Shaping a nanobody against a DUF429 protein

How can a binder cover a surface that mixes greasy side chains with both kinds of charge? Covering hydrocarbon releases water favorably, but covering a charge is costly unless a partner replaces that water. This site on a DUF429 domain-containing protein from Roseivirga poses that problem to a nanobody. All structures and binding effects here are computed, not measured.

Target: MVCGIDYGSKMAGTTSVCYIKEGVVKIERSTKKQDADAMILAFCQREQPELIALDAPLSLPGVYSAKDGFQDYFYRVCDKELKAMSPMFLGGLTARAMKLKAMLSEIKIIEAYPVFRAKALELHKFGYRGKTPDIKAILNKLGGVFATAEILSSHDMDALLCLEIGQRFLQKKTQRSGLVEEGVIYY

Starting nanobody: EVQLVESGGGLVQPGGSLRLSCAASGRTLSDFVTAWFRQAPGQEREFVAGISADGSITLYADSVRGRFTNSRDNSKNTLYLQMNSLRAEDTAVYYCAAGDPSDSKYMLLSDSYAYWGQGTLVTVSS

Predicted starting complex, target first:
């Protein structure tokens, strides 16, 4: 089973976990003052996903590794190619995501970029990340089981896009950016 | 819901300075990641400068680094862009934008911002 995660601040109530169970999309949401990392760990123990598509950096620039050939202290190749924020400037978010990956070492976790997937699907035409998104039209564009989703926030929508990326990853239909030895973003 | 109103644009000679203001109402700017974008005729809107909601991250486009200073005054609920050493290529409509603070990882992308001002024109011409 695959899940997609829009990874937010630890205690802000901005993390959504999206997965498919019994033919429908389910979404688990953090709340204010709830530890989002604890919620994800509990979810993984309960549902035991085989793949997590996570919207957060999962590695540092290659210069921090023992391998030669890297000189950039702030950006990975994938960050430069996709105009993503530096893992170093994201600070604690990167640290939490890398720690979470280490704690879940038995589960495959990929770095996903839902905004680039939304761009490829032209979801801005339906108000993606706008003031009044046409949720029904976006869900219809995704189709299939994704149309069963009950979206309450942009975090839910991005988690759903991460789930869609994770499913395409298993089908070997994702695009990717970056170097395996430094970090790869799927979209 | 936040409303954003830019001001301070105008005509300036090359090498001159302008200070743009973005007054926010409805909600406090510290609830948002905030940024300035600009758009020249026939061009796509491009990132100029941004500030994370807690102010811990400030980022500038390479084309303006060292010349522009982005700042936020939470007591006045106002974002500022101090533009020095202006060049003809800085001519554009400048927009103030605000987005969800959890989306600072997408600070450089205009699609990450839900709230926009109407823009203020800056013309750099001799």
């Amino acid at each position: 089973m695959v899940c997609g995660i829009d990874y937010g601040s630890k205690m802000a109530g901005t993390t959504s976990v999206c997965y498919i169970k019994e033919g429908v999309v389910k979404i688990e949401r953090s709340t204010k003052k709830q530890d989002a990392d604890a919620m994800i760990l509990a979810f993984c123990q309960r549902e035991q996903p085989e793949l997590i598509a996570l919207d957060a950096p999962l590695s540092l620039p290659g210069v921090y590794s023992a391998k030669d050939g890297f000189q950039d202290y702030f950006y990975r190749v994938c960050d430069k190619e996709l105009k993503a924020m530096s893992p170093m400037f994201l600070g604690g978010l990167t640290a939490r995501a890398m720690k979470l990956k280490a704690m879940l070492s038995e589960i495959k976790i990929i770095e996903a970029y839902p905004v680039f997937r939304a761009k490829a699907l032209e979801l801005h035409k339906f108000g993606y990340r706008g003031k009044t998104p046409d949720i029904k039209a976006i869900l219809n564009k995704l189709g299939g089981v994704f149309a069963t989703a009950e979206i309450l926030s942009s975090h839910d929508m991005d988690a759903l896009l991460c789930l869609e990326i994770g499913q395409r990853f298993l089908q070997k239909k994702t695009q990717r950016s970056g170097l395996v030895e430094e970090g790869v973003i799927y979209y | 819901e936040v409303q954003l109103v830019e001001s301070g644009g105008g005509l300036v000679q090359p090498g001159g300075s302008l200070r743009l203001s973005c007054a926010a109402s409805g909600r406090t700017l510290s609830d948002f990641v905030t940024a300035w974008f600009r758009q020249a005729p026939g061009q796509e809107r491009e990132f100029v400068a941004g500030i994370s909601a807690d102010g811990s991250i400030t980022l500038y486009a390479d084309s303006v680094r060292g010349r522009f200073t982005n700042s936020r005054d939470n007591s006045k609920n106002t974002l500022y862009l101090q533009m020095n050493s202006l060049r003809a290529e800085d001519t554009a409509v400048y927009y103030c934008a605000a987005g969800d603070p959890s989306d600072s990882k997408y600070m450089l992308l205009s699609d990450s911002y839900a709230y926009w001002g109407q823009g203020t024109l800056v013309t750099v011409s001799s």

Numbering is sequential along each chain, not by an antibody scheme. Substituted residues belong to the binder and their contact partners to the target. Positions 57 and 59 lie in CDR2, and the other substituted positions in CDR3. Each variant is built on and compared with the reference, the best design so far.

Problem. The first variant is P101A/S104G/L108M. Pro101 has no stable contact, Ser104 grazes the target's Met85 and Leu90, and Leu108 packs against Lys83. What is the predicted effect on binding?

Solution. Positive, and this becomes the reference. Ala101 stays free, Gly104 keeps the light contacts, and Met108 brushes Tyr75, Lys83, Ala84 and Met85. The binder loses its links from Ser102 to Thr14 and His155 and from Asp103 to Arg129, so the contacts hardly explain the gain.

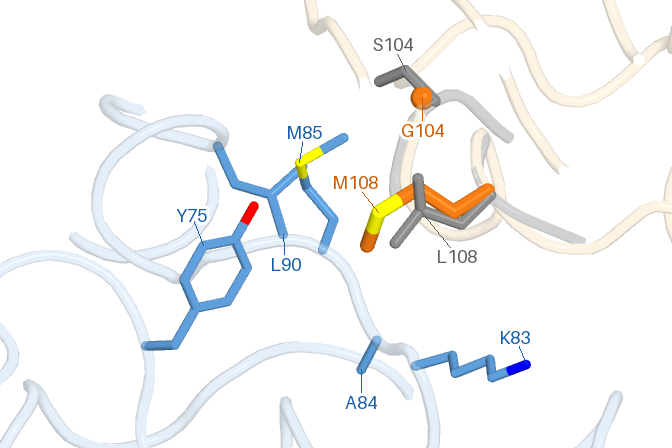
L108M and S104G near Tyr75, Lys83, Met85 and Leu90, with old side chains gray, new ones orange and target residues blue. Here and below, any dashes link polar atoms that lie close in one sampled model; the text goes by what most predictions agree on, which may be fewer bonds.

Problem. In L109Y/Y113V, the original Leu109 rests on Lys83, and the binder's Tyr113 skims Arg129. Which direction does predicted binding move?

Solution. Sharply downward. No reliable bound arrangement emerges. A ring may be too bulky at 109, or the binder's Tyr113 may support the loop.

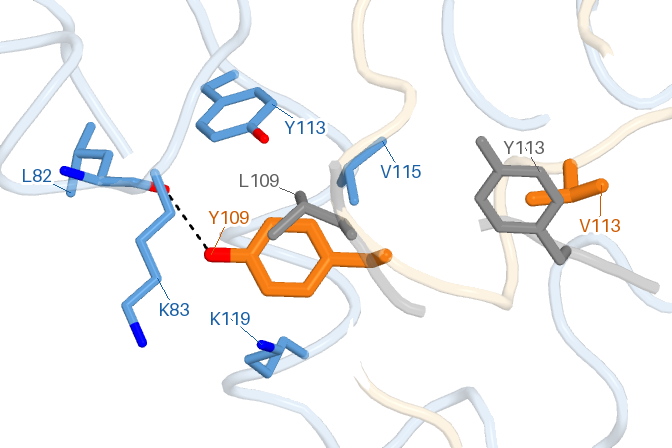
L109Y and Y113V, with the target's Leu82, Lys83, Tyr113, Val115 and Lys119.

Problem. L59G/L109Q replaces Leu59, which lies against Met85 and Phe89, and the same Leu109 on Lys83. Is predicted binding lower or higher?

Solution. Higher, and both substitutions carry forward. Gln109 hydrogen-bonds to Lys119 and the backbone of Leu82 and Lys83, and packs against Val115. Gly59 makes only glancing contact, but the binder's framework arrives: Phe47 meets Met85, and the backbone of Tyr60 bonds to Tyr75. Removing the leucine may allow this closer approach, despite bringing binder Asp62 near target Asp72.

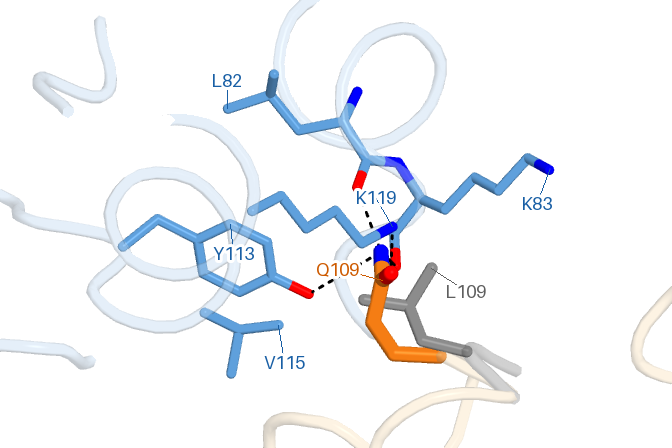
L109Q beside the target's Leu82, Lys83, Val115 and Lys119.

Problem. Consider Y106H/A114L. Tyr106 hydrogen-bonds to Asp55 and packs against the target's Tyr113, Pro114 and Val115, while Ala114 lies on Gly130 and Lys131. What is the computed effect on binding?

Solution. Positive, giving a new reference. His106 keeps those contacts and adds packing and a hydrogen bond with Arg129. Leu114 has the same neighbors as alanine. The smaller polar ring plausibly suits its charged surroundings, though leucine may also contribute.

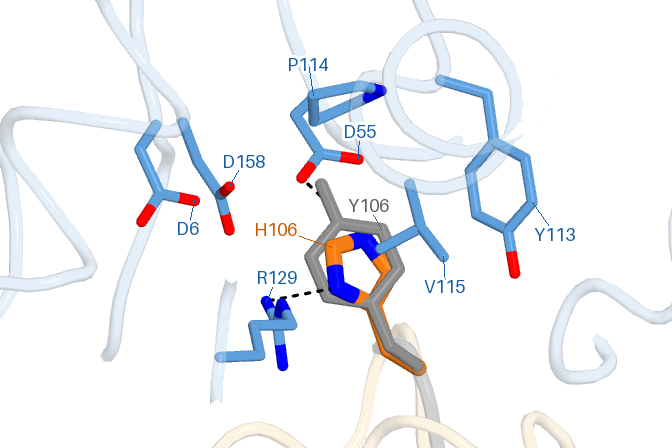
Y106H among the target's Asp55, Tyr113, Pro114, Val115 and Arg129.

Problem. I57E/G104K/D111Y replaces Ile57 on Leu90, Gly104 beside Met85 and Leu90, and Asp111, which forms a salt bridge with Lys119. Which way is binding expected to move?

Solution. Steeply downward. Tyr111 packs against Val115, Lys119, His124 and Tyr128 and bonds to His124, but the salt bridge goes. Glu57 and Lys104 bring charges to the edge of greasy residues, and framework packing on Met85 and Phe89 disappears. Any of the three could be responsible.

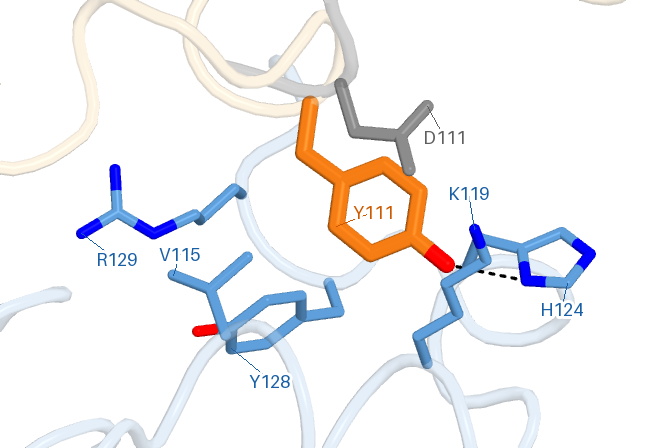
D111Y with the target's Val115, Lys119, His124 and Tyr128.

Problem. Take H106Y/Q109D/L114A. His106 bonds to Asp55 and Arg129; Gln109 bonds to the target's Tyr113, Lys119 and the Leu82–Lys83 backbone; Leu114 covers Gly130 and Lys131. Is modelled binding lower or higher?

Solution. Lower. Tyr106 gives up the Arg129 bond, while Ala114 keeps the same partners. Asp109 forms a salt bridge with Lys119 but loses the backbone bonds, perhaps because a carboxylate, unlike an amide, cannot donate hydrogen bonds. Several framework contacts also vanish.

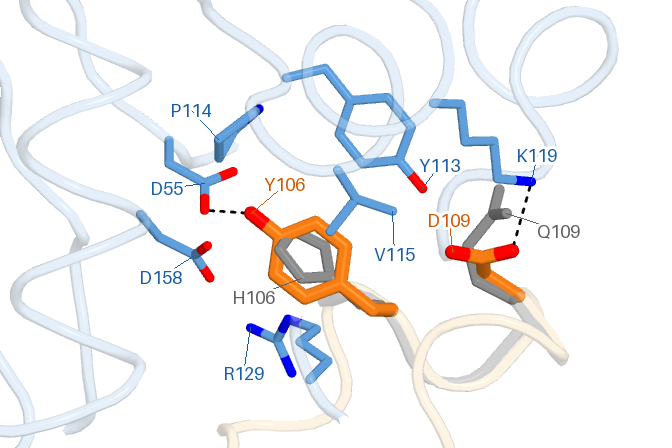
H106Y and Q109D near the target's Asp55, Tyr113, Lys119 and Arg129.

Problem. G59A/L114Q changes Gly59, in light contact with Met85 and Phe89, and Leu114, on Gly130 and Lys131. What is the predicted effect on binding?

Solution. Strongly negative. Ala59 packs against Met85 and Phe89, Ile57 reaches Phe89, and Gln114 adds a bond to the Arg129 backbone. Yet the binder's Phe47, Tyr60 and Arg65 lose packing on Met85, Phe89 and Phe74 respectively. Even a methyl at 59 may hold the framework away.

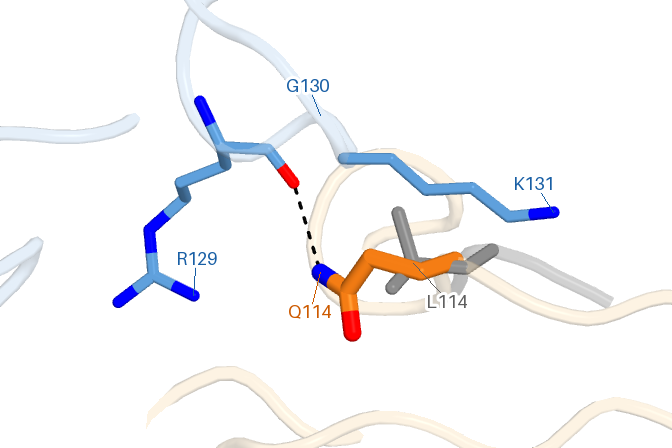
L114Q alongside the target's Arg129, Gly130 and Lys131.

Problem. In D111G/S112D, the outgoing Asp111 pairs with Lys119 and Ser112 just reaches Arg129. Which direction does computed binding move?

Solution. Far downward. Asp112 gains a salt bridge with Arg129, Gly111 merely grazes that arginine, and binder Asp103 ends up near the like-charged target Asp6. The new ion pair apparently cannot substitute for the one with Lys119.

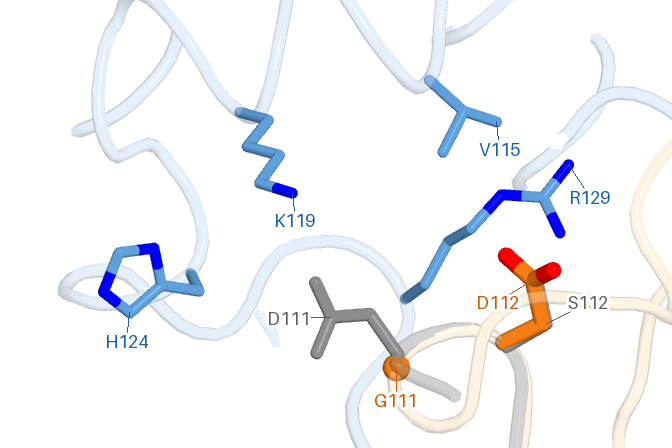
S112D and D111G with the target's Val115, Lys119, His124 and Arg129.

Problem. G59A/G104A/D111G alters two glycines that skim Met85, along with the aspartate paired with Lys119. Is expected binding lower or higher?

Solution. Much lower. Ala59 again packs against Met85 and Phe89 as the framework loses hold of both. Ala104 only brushes Met85, and Gly111 cannot pair with Lys119. Two earlier suspects recur, so neither can be singled out.

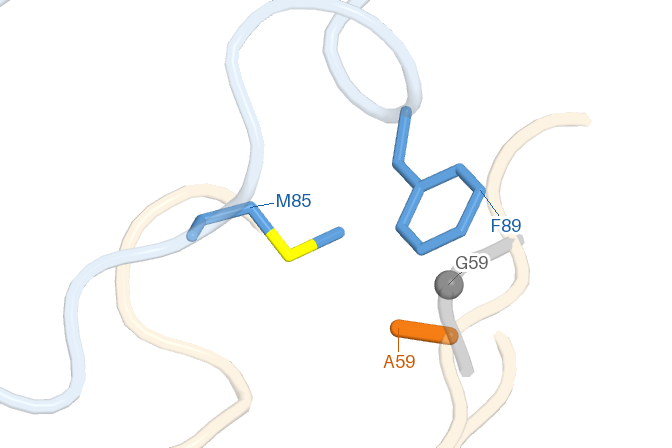
G59A next to the target's Met85 and Phe89.

Problem. G59W/G104L replaces the same glycines, both near Met85, with 59 also near Phe89 and 104 near Leu90. What is the modelled effect on binding?

Solution. Strongly negative, with no dependable pose. Hydrophobic side chains suit these neighbors chemically, but there is probably too little room.

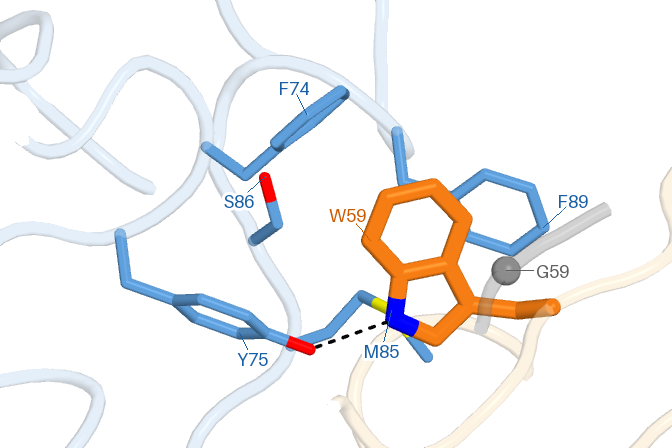
G59W with the target's Phe74, Tyr75, Met85 and Phe89.

Problem. G104V/D111N changes Gly104, beside Met85 and Leu90, and Asp111, the partner of Lys119. Which way does predicted binding go?

Solution. Sharply downward. Val104 adds no firm contact, and Asn111 only skims Val115, Tyr128 and Arg129. The binder's Gln109 also releases Lys119, and framework packing is lost. Asparagine resembles aspartate in shape, which suggests that the charge matters, although valine may share the blame.

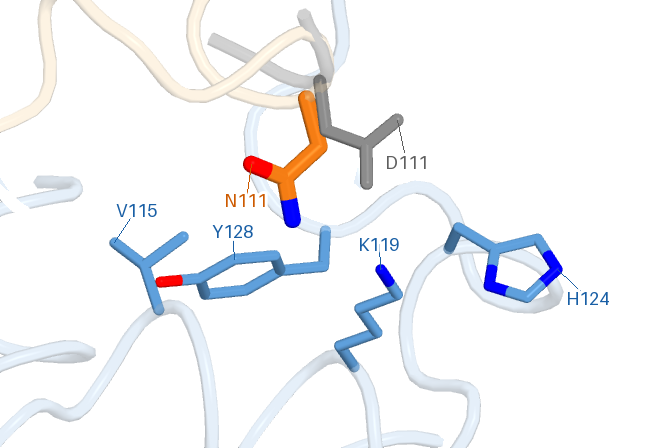
D111N near the target's Val115, Lys119, His124 and Tyr128.

Problem. I57D/A101R replaces Ile57, which rests on Leu90, and Ala101, which has no lasting contact. Is computed binding lower or higher?

Solution. Neither; it is essentially the same, and the reference stays. Asp57 still touches Leu90. Arg101 forms salt bridges with Asp6 and Asp158 and bonds to His155, but sits against the positive Arg129. Repulsion and the cost of shedding water may cancel the gains.

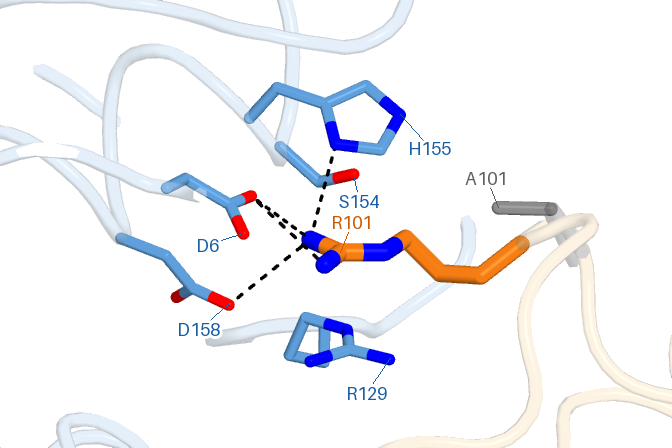
A101R among the target's Asp6, Arg129, His155 and Asp158.

Problem. Consider G104S/H106S/M108P. Gly104 grazes Met85 and Leu90, His106 bonds to Asp55 and Arg129, and Met108 packs against Tyr75, Lys83 and Met85. What is the predicted effect on binding?

Solution. Positive, and all three carry forward. Ser104 keeps the light contacts. Ser106 drops Asp55 but retains the Arg129 bond and packing on the target's Tyr113 and Val115. Pro108 lies against Lys83, Ala84 and Met85. The binder's Lys105 shifts from Asp6 and Tyr7 to a salt bridge with target Glu111 and a backbone bond with Met85. A smaller neighbor and a stiffer loop may together let it settle there.

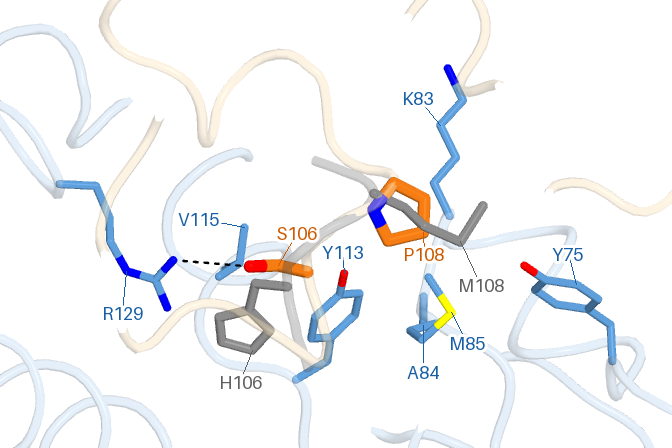
H106S and M108P with the target's Lys83, Ala84, Met85, Tyr113, Val115 and Arg129.

Problem. P108T/D111L/S112N replaces Pro108 on the Lys83–Met85 stretch, Asp111 opposite Lys119, and Ser112 at the edge of Arg129. Which direction is binding expected to move?

Solution. Far downward, and no convincing complex forms. Losing both proline's constraint and the salt bridge is a plausible cause.

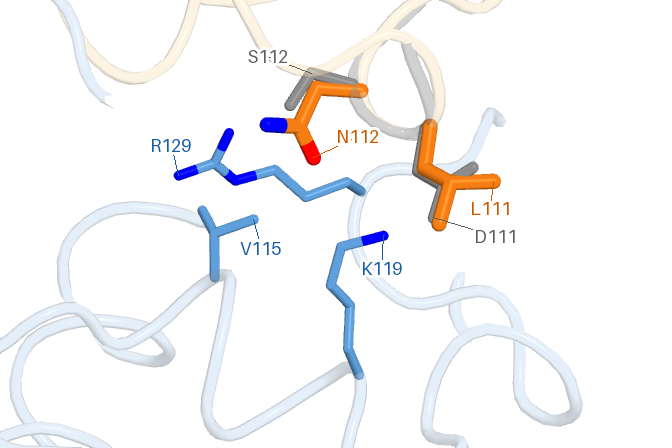
D111L and S112N laid onto the reference pose, near the target's Val115, Lys119 and Arg129.

Problem. In K105H/P108E/Q109M, the original Lys105 pairs with the target's Asp55 and Glu111, Pro108 covers Lys83–Met85, and Gln109 bonds to the Leu82–Lys83 backbone. Is modelled binding lower or higher?

Solution. Much lower, with the pose uncertain. Histidine is shorter than lysine and mostly neutral, so it probably cannot satisfy both acids. The proline and glutamine's amide disappear too, leaving the cause unresolved.

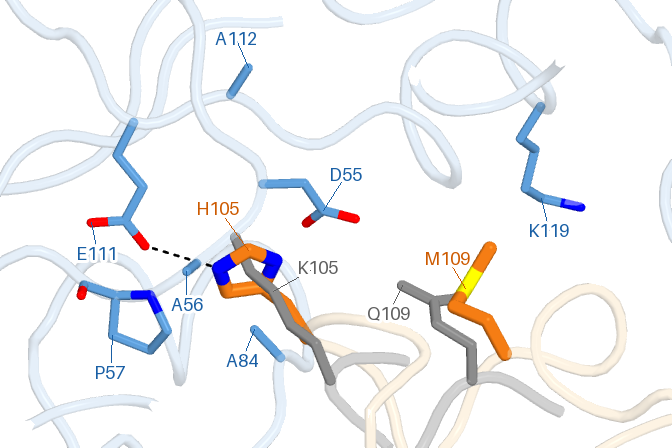
K105H and Q109M with the target's Asp55, Ala84, Glu111 and Lys119.

Problem. S106R/Q109M/D111G changes three polar contacts: Ser106 with Arg129, Gln109 with the Leu82–Lys83 backbone, and Asp111 with Lys119. What is the computed effect on binding?

Solution. Strongly negative; the binder finds no trustworthy placement. Arginine could crowd the binder's Lys105 or repel the target's Arg129, while the other substitutions remove polar anchors.

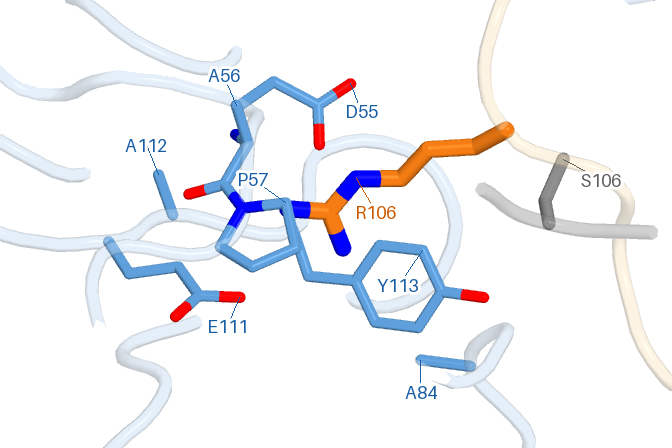
S106R laid onto the reference pose, near the target's Asp55, Ala84, Glu111 and Tyr113.

Problem. D100N/P108I/Y115R replaces Asp100, which makes no regular contact, Pro108 on Lys83–Met85, and Tyr115, which packs against Lys131. Which way does predicted binding move?

Solution. Steeply downward, again without a reliable pose. Arg115 would face a like charge, and the other substitutions could disturb the loop's shape.

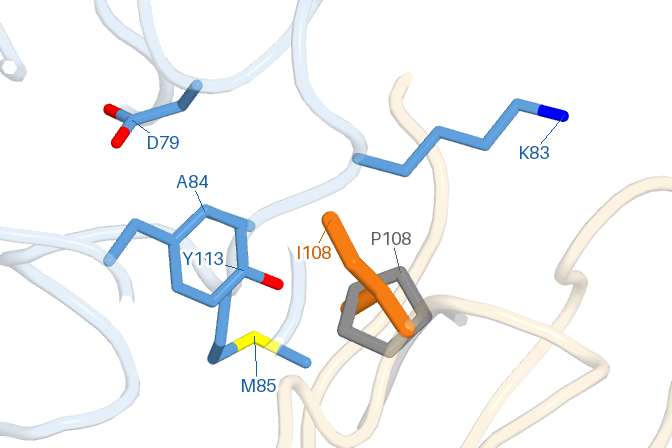
P108I laid onto the reference pose, beside the target's Lys83, Ala84, Met85 and Tyr113.

The best design overall is the G104S/H106S/M108P variant, with a confidently modelled interface and far better predicted binding than the start. Its net changes are L59G/P101A/Y106S/L108P/L109Q/A114L.

Final nanobody: EVQLVESGGGLVQPGGSLRLSCAASGRTLSDFVTAWFRQAPGQEREFVAGISADGSITGYADSVRGRFTNSRDNSKNTLYLQMNSLRAEDTAVYYCAAGDASDSKSMPQSDSYLYWGQGTLVTVSS

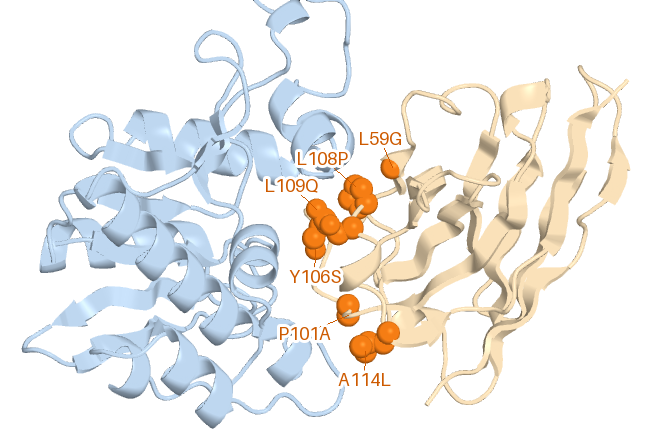
The final complex, with the target pale blue, the binder pale orange and side chains that differ from the start as orange spheres.

What does this target want? Substitutions came in groups, so each preference is an inference. The predictions favor precisely placed charges in CDR3: lysine at 105 for the target's Asp55 and Glu111, and aspartate at 111 for Lys119. They favor a small polar residue at 106 bonding to Arg129, proline at 108 against Lys83–Met85, glutamine at 109 for the Leu82–Lys83 backbone, and leucine at 114 and tyrosine at 115 against Lys131. Glycine at 59 appears to let the binder's Phe47, Tyr60 and Arg65 cover the target's Met85, Phe89 and Phe74.

The predictions disfavor adding a side chain at 59, going beyond glycine or serine at 104, and removing the charge at 111. Extra salt bridges elsewhere bring no evident predicted gain, and new contacts that displace framework packing look like a poor trade.